# Designing a nanobody against an Oerskovia DUF3892 protein

The target is a DUF3892 domain-containing protein from Oerskovia: MPFIRAIRTMQLDPDSEDEHPSGEPVEHLVAVLHSVTTTGTTTATSVVGVHRRIMAGERFRTFDERNHHQADVVARTDHHGHRALSTTVDGRTSDHLWRLPRF

The starting binder is a nanobody (VHH): EVQLVESGGGLVQPGGSLTLSCAASGFTISSYIMAWYRQAPGKKRELVAAIFVGGDGAYMDSVKGRFTISRDNAKNSVYLQMNSLRAEDTAVYYCARLKTTRFDVDSWGQGTLVTVSS

Here is the predicted structure of the unmutated complex.
Amino acid sequence: MPFIRAIRTMQLDPDSEDEHPSGEPVEHLVAVLHSVTTTGTTTATSVVGVHRRIMAGERFRTFDERNHHQADVVARTDHHGHRALSTTVDGRTSDHLWRLPRF
Amino acid sequence: EVQLVESGGGLVQPGGSLTLSCAASGFTISSYIMAWYRQAPGKKRELVAAIFVGGDGAYMDSVKGRFTISRDNAKNSVYLQMNSLRAEDTAVYYCARLKTTRFDVDSWGQGTLVTVSS
Repeated sequence: MPFIRAIRTMQLDPDSEDEHPSGEPVEHLVAVLHSVTTTGTTTATSVVGVHRRIMAGERFRTFDERNHHQADVVARTDHHGHRALSTTVDGRTSDHLWRLPRF
Repeated sequence: EVQLVESGGGLVQPGGSLTLSCAASGFTISSYIMAWYRQAPGKKRELVAAIFVGGDGAYMDSVKGRFTISRDNAKNSVYLQMNSLRAEDTAVYYCARLKTTRFDVDSWGQGTLVTVSS
């Protein structure tokens, strides 16, 4: 069971010709660093790669080394139809994924 | 003796297309995350697209749907297909090899200039 310990995000381009709902920058998840244990060497995997592995039955959890909090990672489809990830704690939606350190 | 050699840059009109190529030598591209970065005048170099070991691509939002990263393991080459080009895509484009453990660039190409202008 891999532990996601850091995330890579990118901001939405504010100059996009598509409808820009609010003009505010929006981050989207691009990749994660995960490891076999709660510490040690990480591996970088794309969001699509994690999503595919979860859909194939692999379980991922987040782990924050700073406070030892964990959450379950759930594969989602966002409102644009793109593959995305979210986290839950005891079945309840959690923002833990977005609280992880950036890399 | 890792080398990354970019080609395919040039001058195009808005709405046009270009294909960038990156010929790699001294290593096997299928074992690494490969990426395209770009640097516009007065701006920092930024990630445009990456191709992961599993073959998945990741893209910055402004190019998603217009650009496609791909690779040919037999030719040890990485490509960036750029469609529907805009003036803001004008930059020097760099091929990069990234470490799979930290997503850090460990080798850069010398770059190829793309100019999108009417």

The site spans target strands carrying M10, V30, A31, L33 and T43 through S46. Beside them lie a helix bearing V48, G49 and R52, and loop residues including D13, T41, T42 and the terminal F103. Numbering runs sequentially along each chain, without an antibody scheme. None of these binders has been made or tested, so structures and binding effects alike are predictions.

1. D56Y, in the binder's CDR2, is predicted to be deleterious. It trades a small acid for a large aromatic ring, but neither version has a reliable pose on the target, so contacts cannot explain the result. The starting sequence stays.

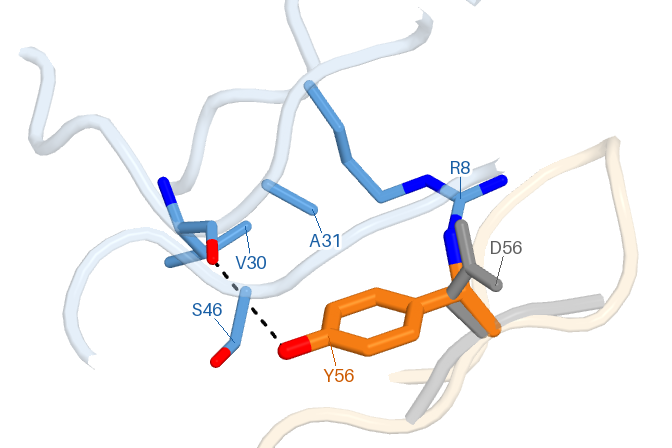
D56Y, with the old binder overlaid on the new pose, shows the old side chain in gray, the new in orange, and target R8, V30, A31 and S46 in blue. These views use one predicted model apiece and draw its polar contacts as dashes; a bond that most other predictions lack is treated as absent in the text.

2. F103L, in the binder's CDR3, is predicted to be beneficial. The previously unsettled nanobody now takes a defined pose, with leucine against target A44 and F103. A smaller, nonaromatic hydrophobe may fit this spot better than a rigid ring. This becomes the best design so far.

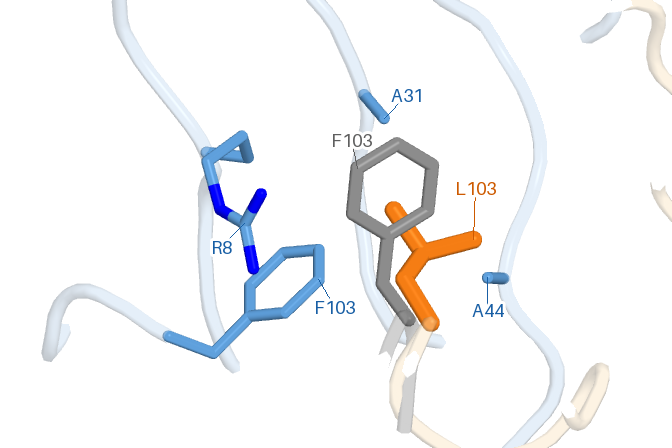
Binder F103L beside target R8, A31, A44 and F103.

3. The CDR2 swap G57A is predicted to be neutral. Glycine has no consistent partner, whereas alanine grazes target S46 and V48, and binder D56 gains contact with target G49. These additions apparently count for little, and the swap is dropped.

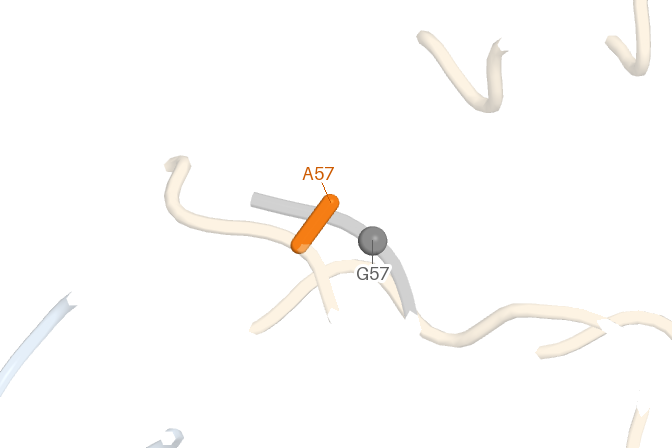
G57A, with no target residue near enough to draw.

4. For R102M in CDR3, the predicted effect is deleterious. Arginine rests against target L33, while methionine leaves the pose uncertain. A hydrophobic neighbor, it seems, does not guarantee that a more hydrophobic side chain will help.

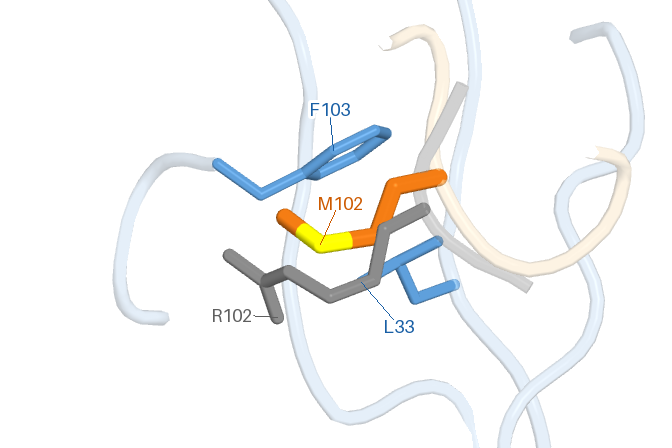
R102M near target L33 and F103.

5. T100L+T101Y, both in CDR3, is predicted to be strongly deleterious. Binder T100 shares a backbone hydrogen bond with target A44, and T101 uses its backbone to bond to target T42. With the bulkier pair, no clear pose remains. They may disturb the loop's alignment, though neither can be blamed individually.

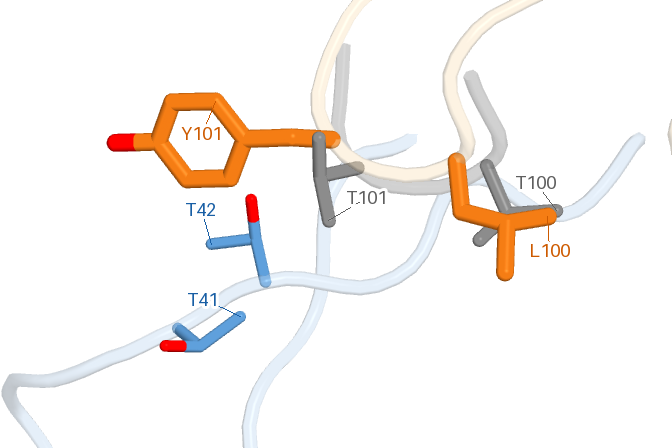
T100L+T101Y overlaid on the earlier pose, by target T41 and T42.

6. I33F+R102K changes CDR1 and CDR3, and the prediction is strongly deleterious. Binder I33 only brushes target A44, and R102 leans on target L33. Afterward, the nanobody cannot be placed reliably. Lysine keeps the positive charge, so its different shape or the added ring could be responsible.

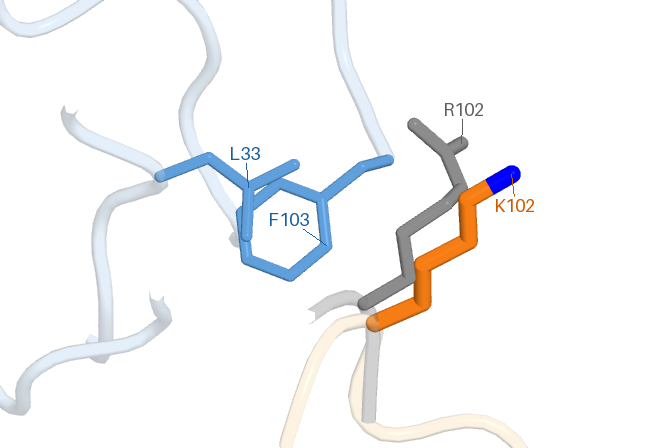
R102K alongside target L33 and F103.

7. D56W+T101N, spanning CDR2 and CDR3, is predicted to be strongly deleterious. In the best design so far, D56 hydrogen-bonds to target S46, lies against V48 and forms a salt bridge with R52, while binder T101 bonds to target T42. The variant has no dependable pose. Losing the acid is a plausible cause, but T101N may contribute.

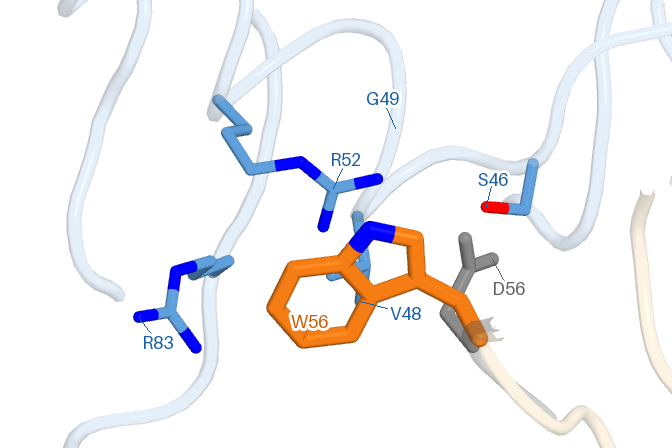
D56W overlaid on the earlier pose, near target S46, V48 and R52.

8. Shortening a CDR3 side chain with L103V has a strongly deleterious predicted effect. Leucine reaches target A44 and F103, but valine yields no settled pose. Shorter and branched nearer the backbone, it probably cannot fill the same space.

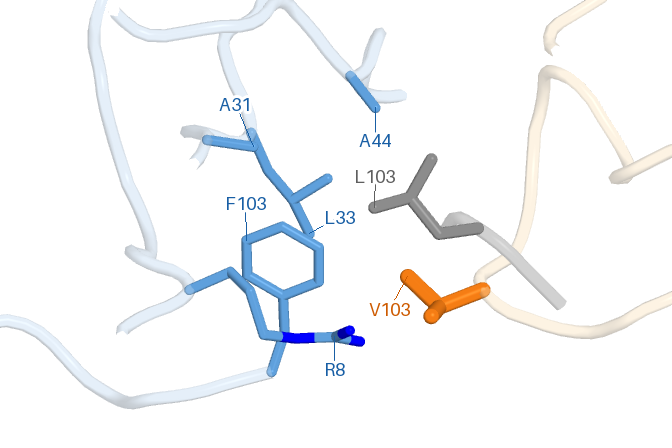
Binder L103V overlaid on the earlier pose, among target A31, L33, A44 and F103.

9. D56Y, now on the binder carrying F103L, is predicted to be strongly deleterious. Aspartate's contacts with target S46, V48 and R52 give way to an unresolved pose. This single swap isolates position 56, and suggests that a bulky neutral ring cannot replace a compact acid there.

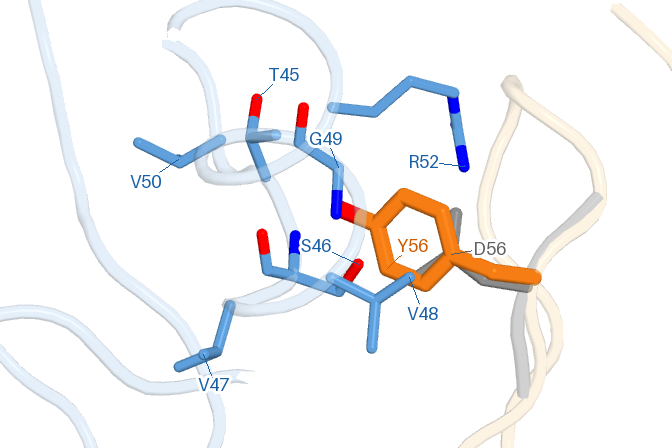
D56Y overlaid on the earlier pose, beside target S46, V48, G49 and R52.

10. The CDR3 pair R102F+L103Y is predicted to be strongly deleterious. The original residues cover target L33, A44 and F103, whereas the two aromatics give no trustworthy pose. Crowding would fit the earlier preference for leucine over phenylalanine, although the swaps cannot be separated.

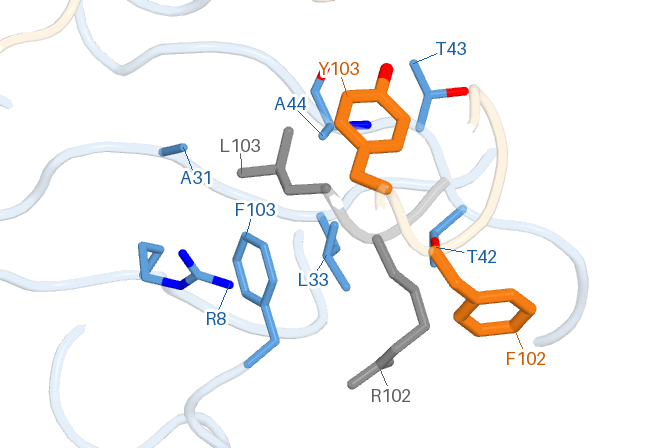
R102F+L103Y overlaid on the earlier pose, by target L33, A44 and F103.

11. In CDR2, F52H is predicted to be strongly deleterious. Phenylalanine lies across target A31, T45 and S46, and with histidine the pose becomes uncertain. A smaller, more polar ring probably covers this strand surface less well.

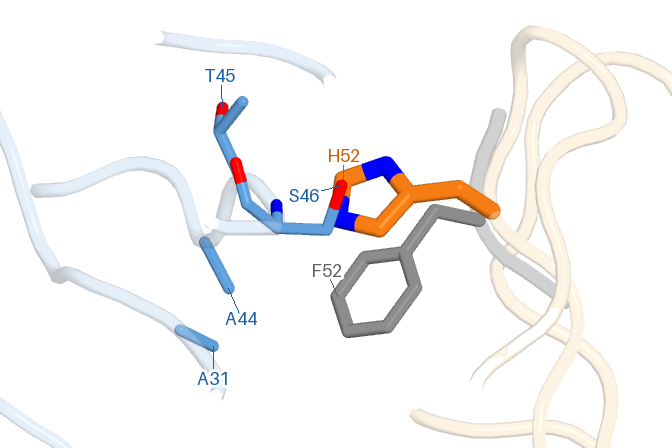
F52H overlaid on the earlier pose, near target A31, A44, T45 and S46.

12. The prediction for T100M in CDR3 is deleterious. Threonine makes a backbone hydrogen bond with target A44, and methionine could in principle do the same, yet no reliable pose emerges. The side chain may matter indirectly, through loop shape.

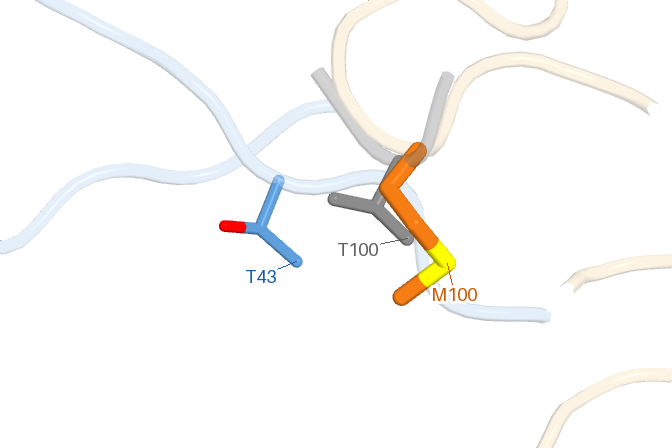
T100M next to target T43.

13. A58I, in CDR2, is predicted to be strongly beneficial. Alanine scarcely reaches target V30, while isoleucine sits firmly against it. The larger hydrophobic side chain likely fills space that a methyl group leaves open. The best design so far now carries F103L+A58I.

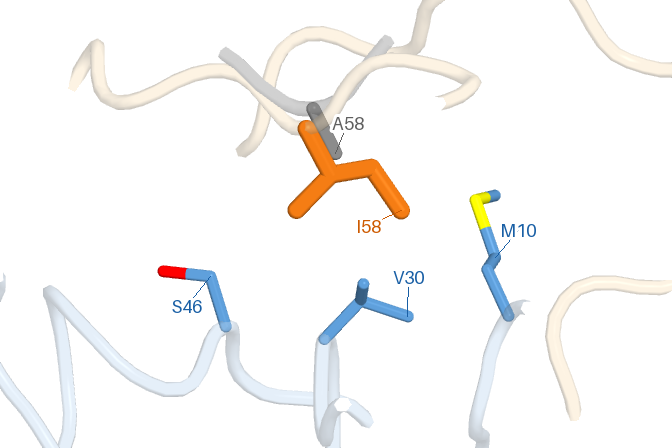
A58I beside target M10, V30 and S46.

14. Reversing a CDR2 charge with D56R is predicted to be strongly deleterious. Aspartate engages target S46, V48 and R52, but arginine leaves no defined pose. Its length and likely repulsion from target R52 would both count against it, consistent with a preference for a small acid.

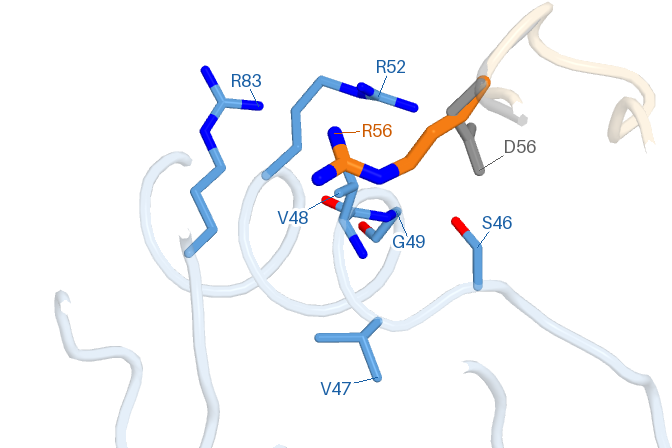
D56R overlaid on the earlier pose, by target S46, V48 and R52.

15. G54D, also in CDR2, has a neutral predicted effect. Glycine just skims target R52, and aspartate forms a salt bridge with it. That arginine already pairs with binder D56, so a second acid may add little. The swap is not kept.

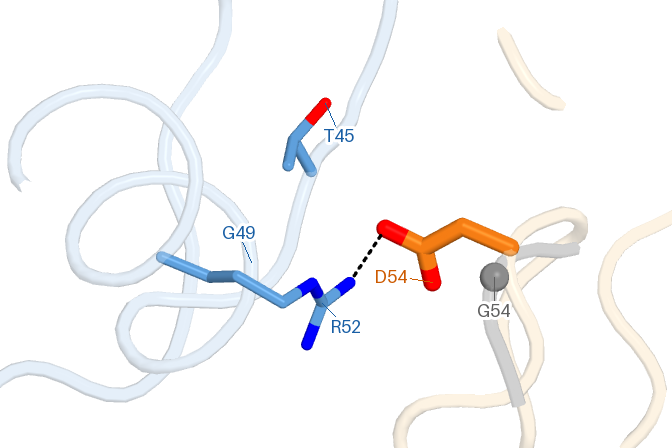
G54D near target T45, G49 and R52.

16. The CDR3 swap R102N is predicted to be beneficial. Arginine's packing against target L33 gives way to light contact with target R8, L33 and F103. These contacts do not clearly explain the gain, though removing a positive charge near target R8 might help. R102N joins the best design so far.

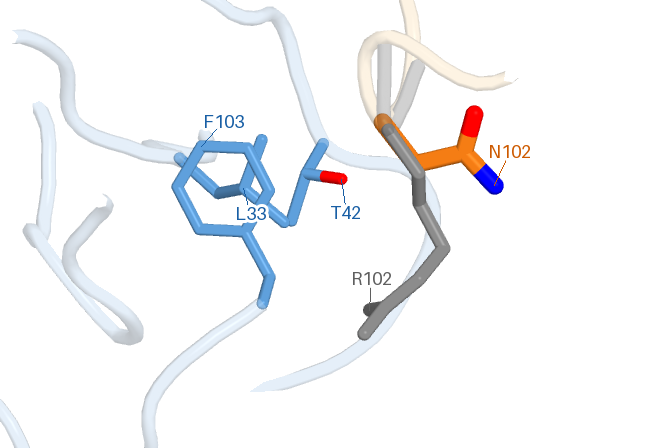
R102N alongside target L33, T42 and F103.

17. For F52S in CDR2, the prediction is strongly deleterious. The ring here rests on target A44, T45 and S46, while serine gives no convincing pose. Together with the histidine result, this points to a need for a broad nonpolar surface.

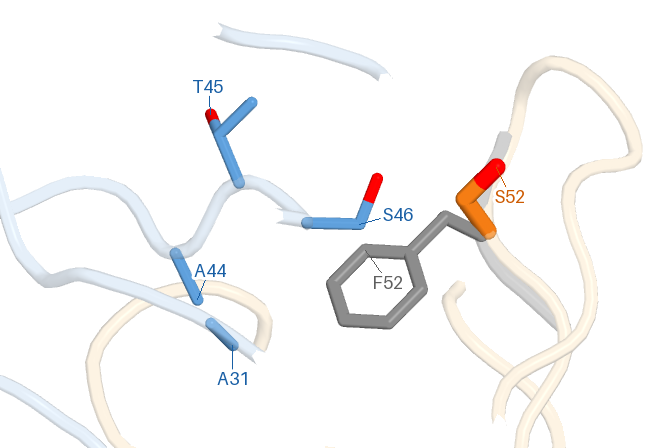
F52S overlaid on the earlier pose, beside target A31, A44, T45 and S46.

18. T100P+L103M, in CDR3, is predicted to be beneficial. Proline keeps the backbone hydrogen bond with target A44, and methionine keeps leucine's contacts with target A44 and F103. Binder F52 gains packing with target A31, and binder T101 with target T41. Framework D61 loses a hydrogen bond to target H28 and approaches the like-charged target D13. Proline may stiffen the loop, or flexible methionine may fit better, but neither earns separate credit. Both are carried forward.

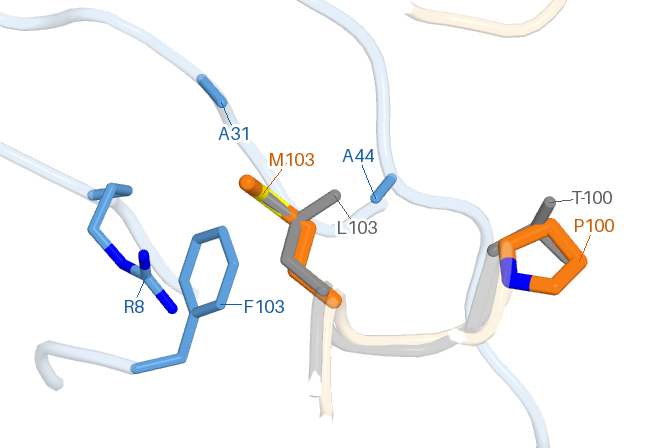
T100P+L103M near target R8, A31, A44 and F103.

19. N102H, in CDR3, is predicted to be deleterious. Both asparagine and histidine lie against target L33 in this background, so the contacts leave the difference unexplained. Asparagine stays.

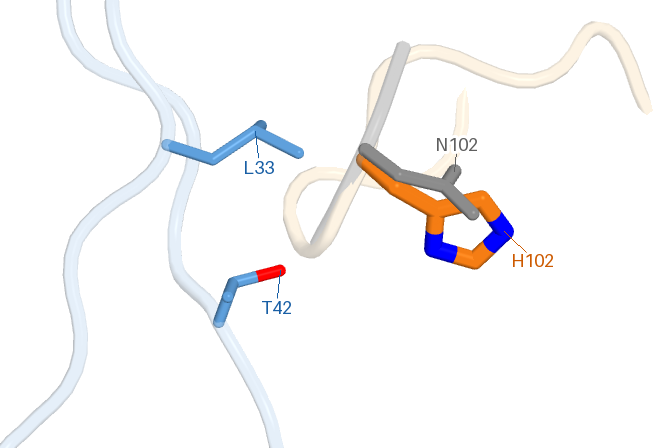
N102H beside target L33 and T42.

The best overall is design 18, which carries A58I+T100P+R102N+F103M relative to the start: EVQLVESGGGLVQPGGSLTLSCAASGFTISSYIMAWYRQAPGKKRELVAAIFVGGDGIYMDSVKGRFTISRDNAKNSVYLQMNSLRAEDTAVYYCARLKPTNMDVDSWGQGTLVTVSS

Together these swaps are predicted to be strongly beneficial, and the interface is modelled with confidence. The framework takes part too: binder L47 meets target M10, and binder D61 contacts target L12 and D13, hydrogen-bonding to the latter's backbone despite their like charges.

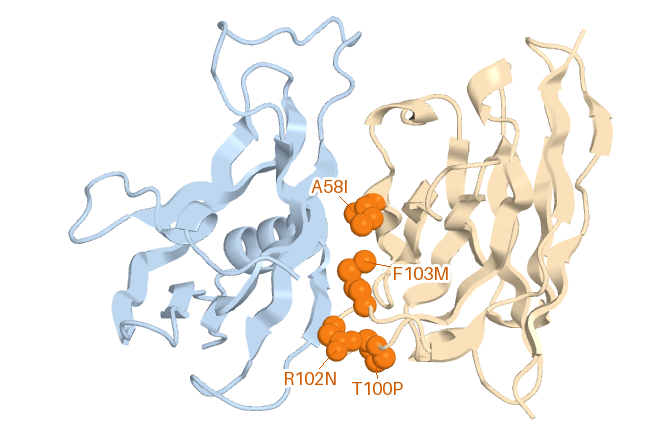
The final complex, with the target in pale blue, the binder in pale orange and side chains that differ from the start as orange spheres.

Against this target, the predictions favor a CDR2 that combines hydrophobic packing with one well-placed acid. That means phenylalanine at binder position 52 over the strands, isoleucine at 58 against target V30, and aspartate at 56 to engage target S46 and R52.

In CDR3, they favor a backbone that can hydrogen-bond to target T42 and A44, as binder P100 and T101 do. Position 102 does best with compact, polar asparagine. Position 103 suits a medium-sized, nonaromatic hydrophobe against target A44 and F103: leucine, or methionine, which appears only together with P100.

The predictions argue against small or polar replacements at binder position 52, bulky or positive ones at 56, methionine at 100, methionine or histidine at 102, and valine or an aromatic ring at 103. Extra contacts from alanine at 57 or aspartate at 54 bring no predicted gain.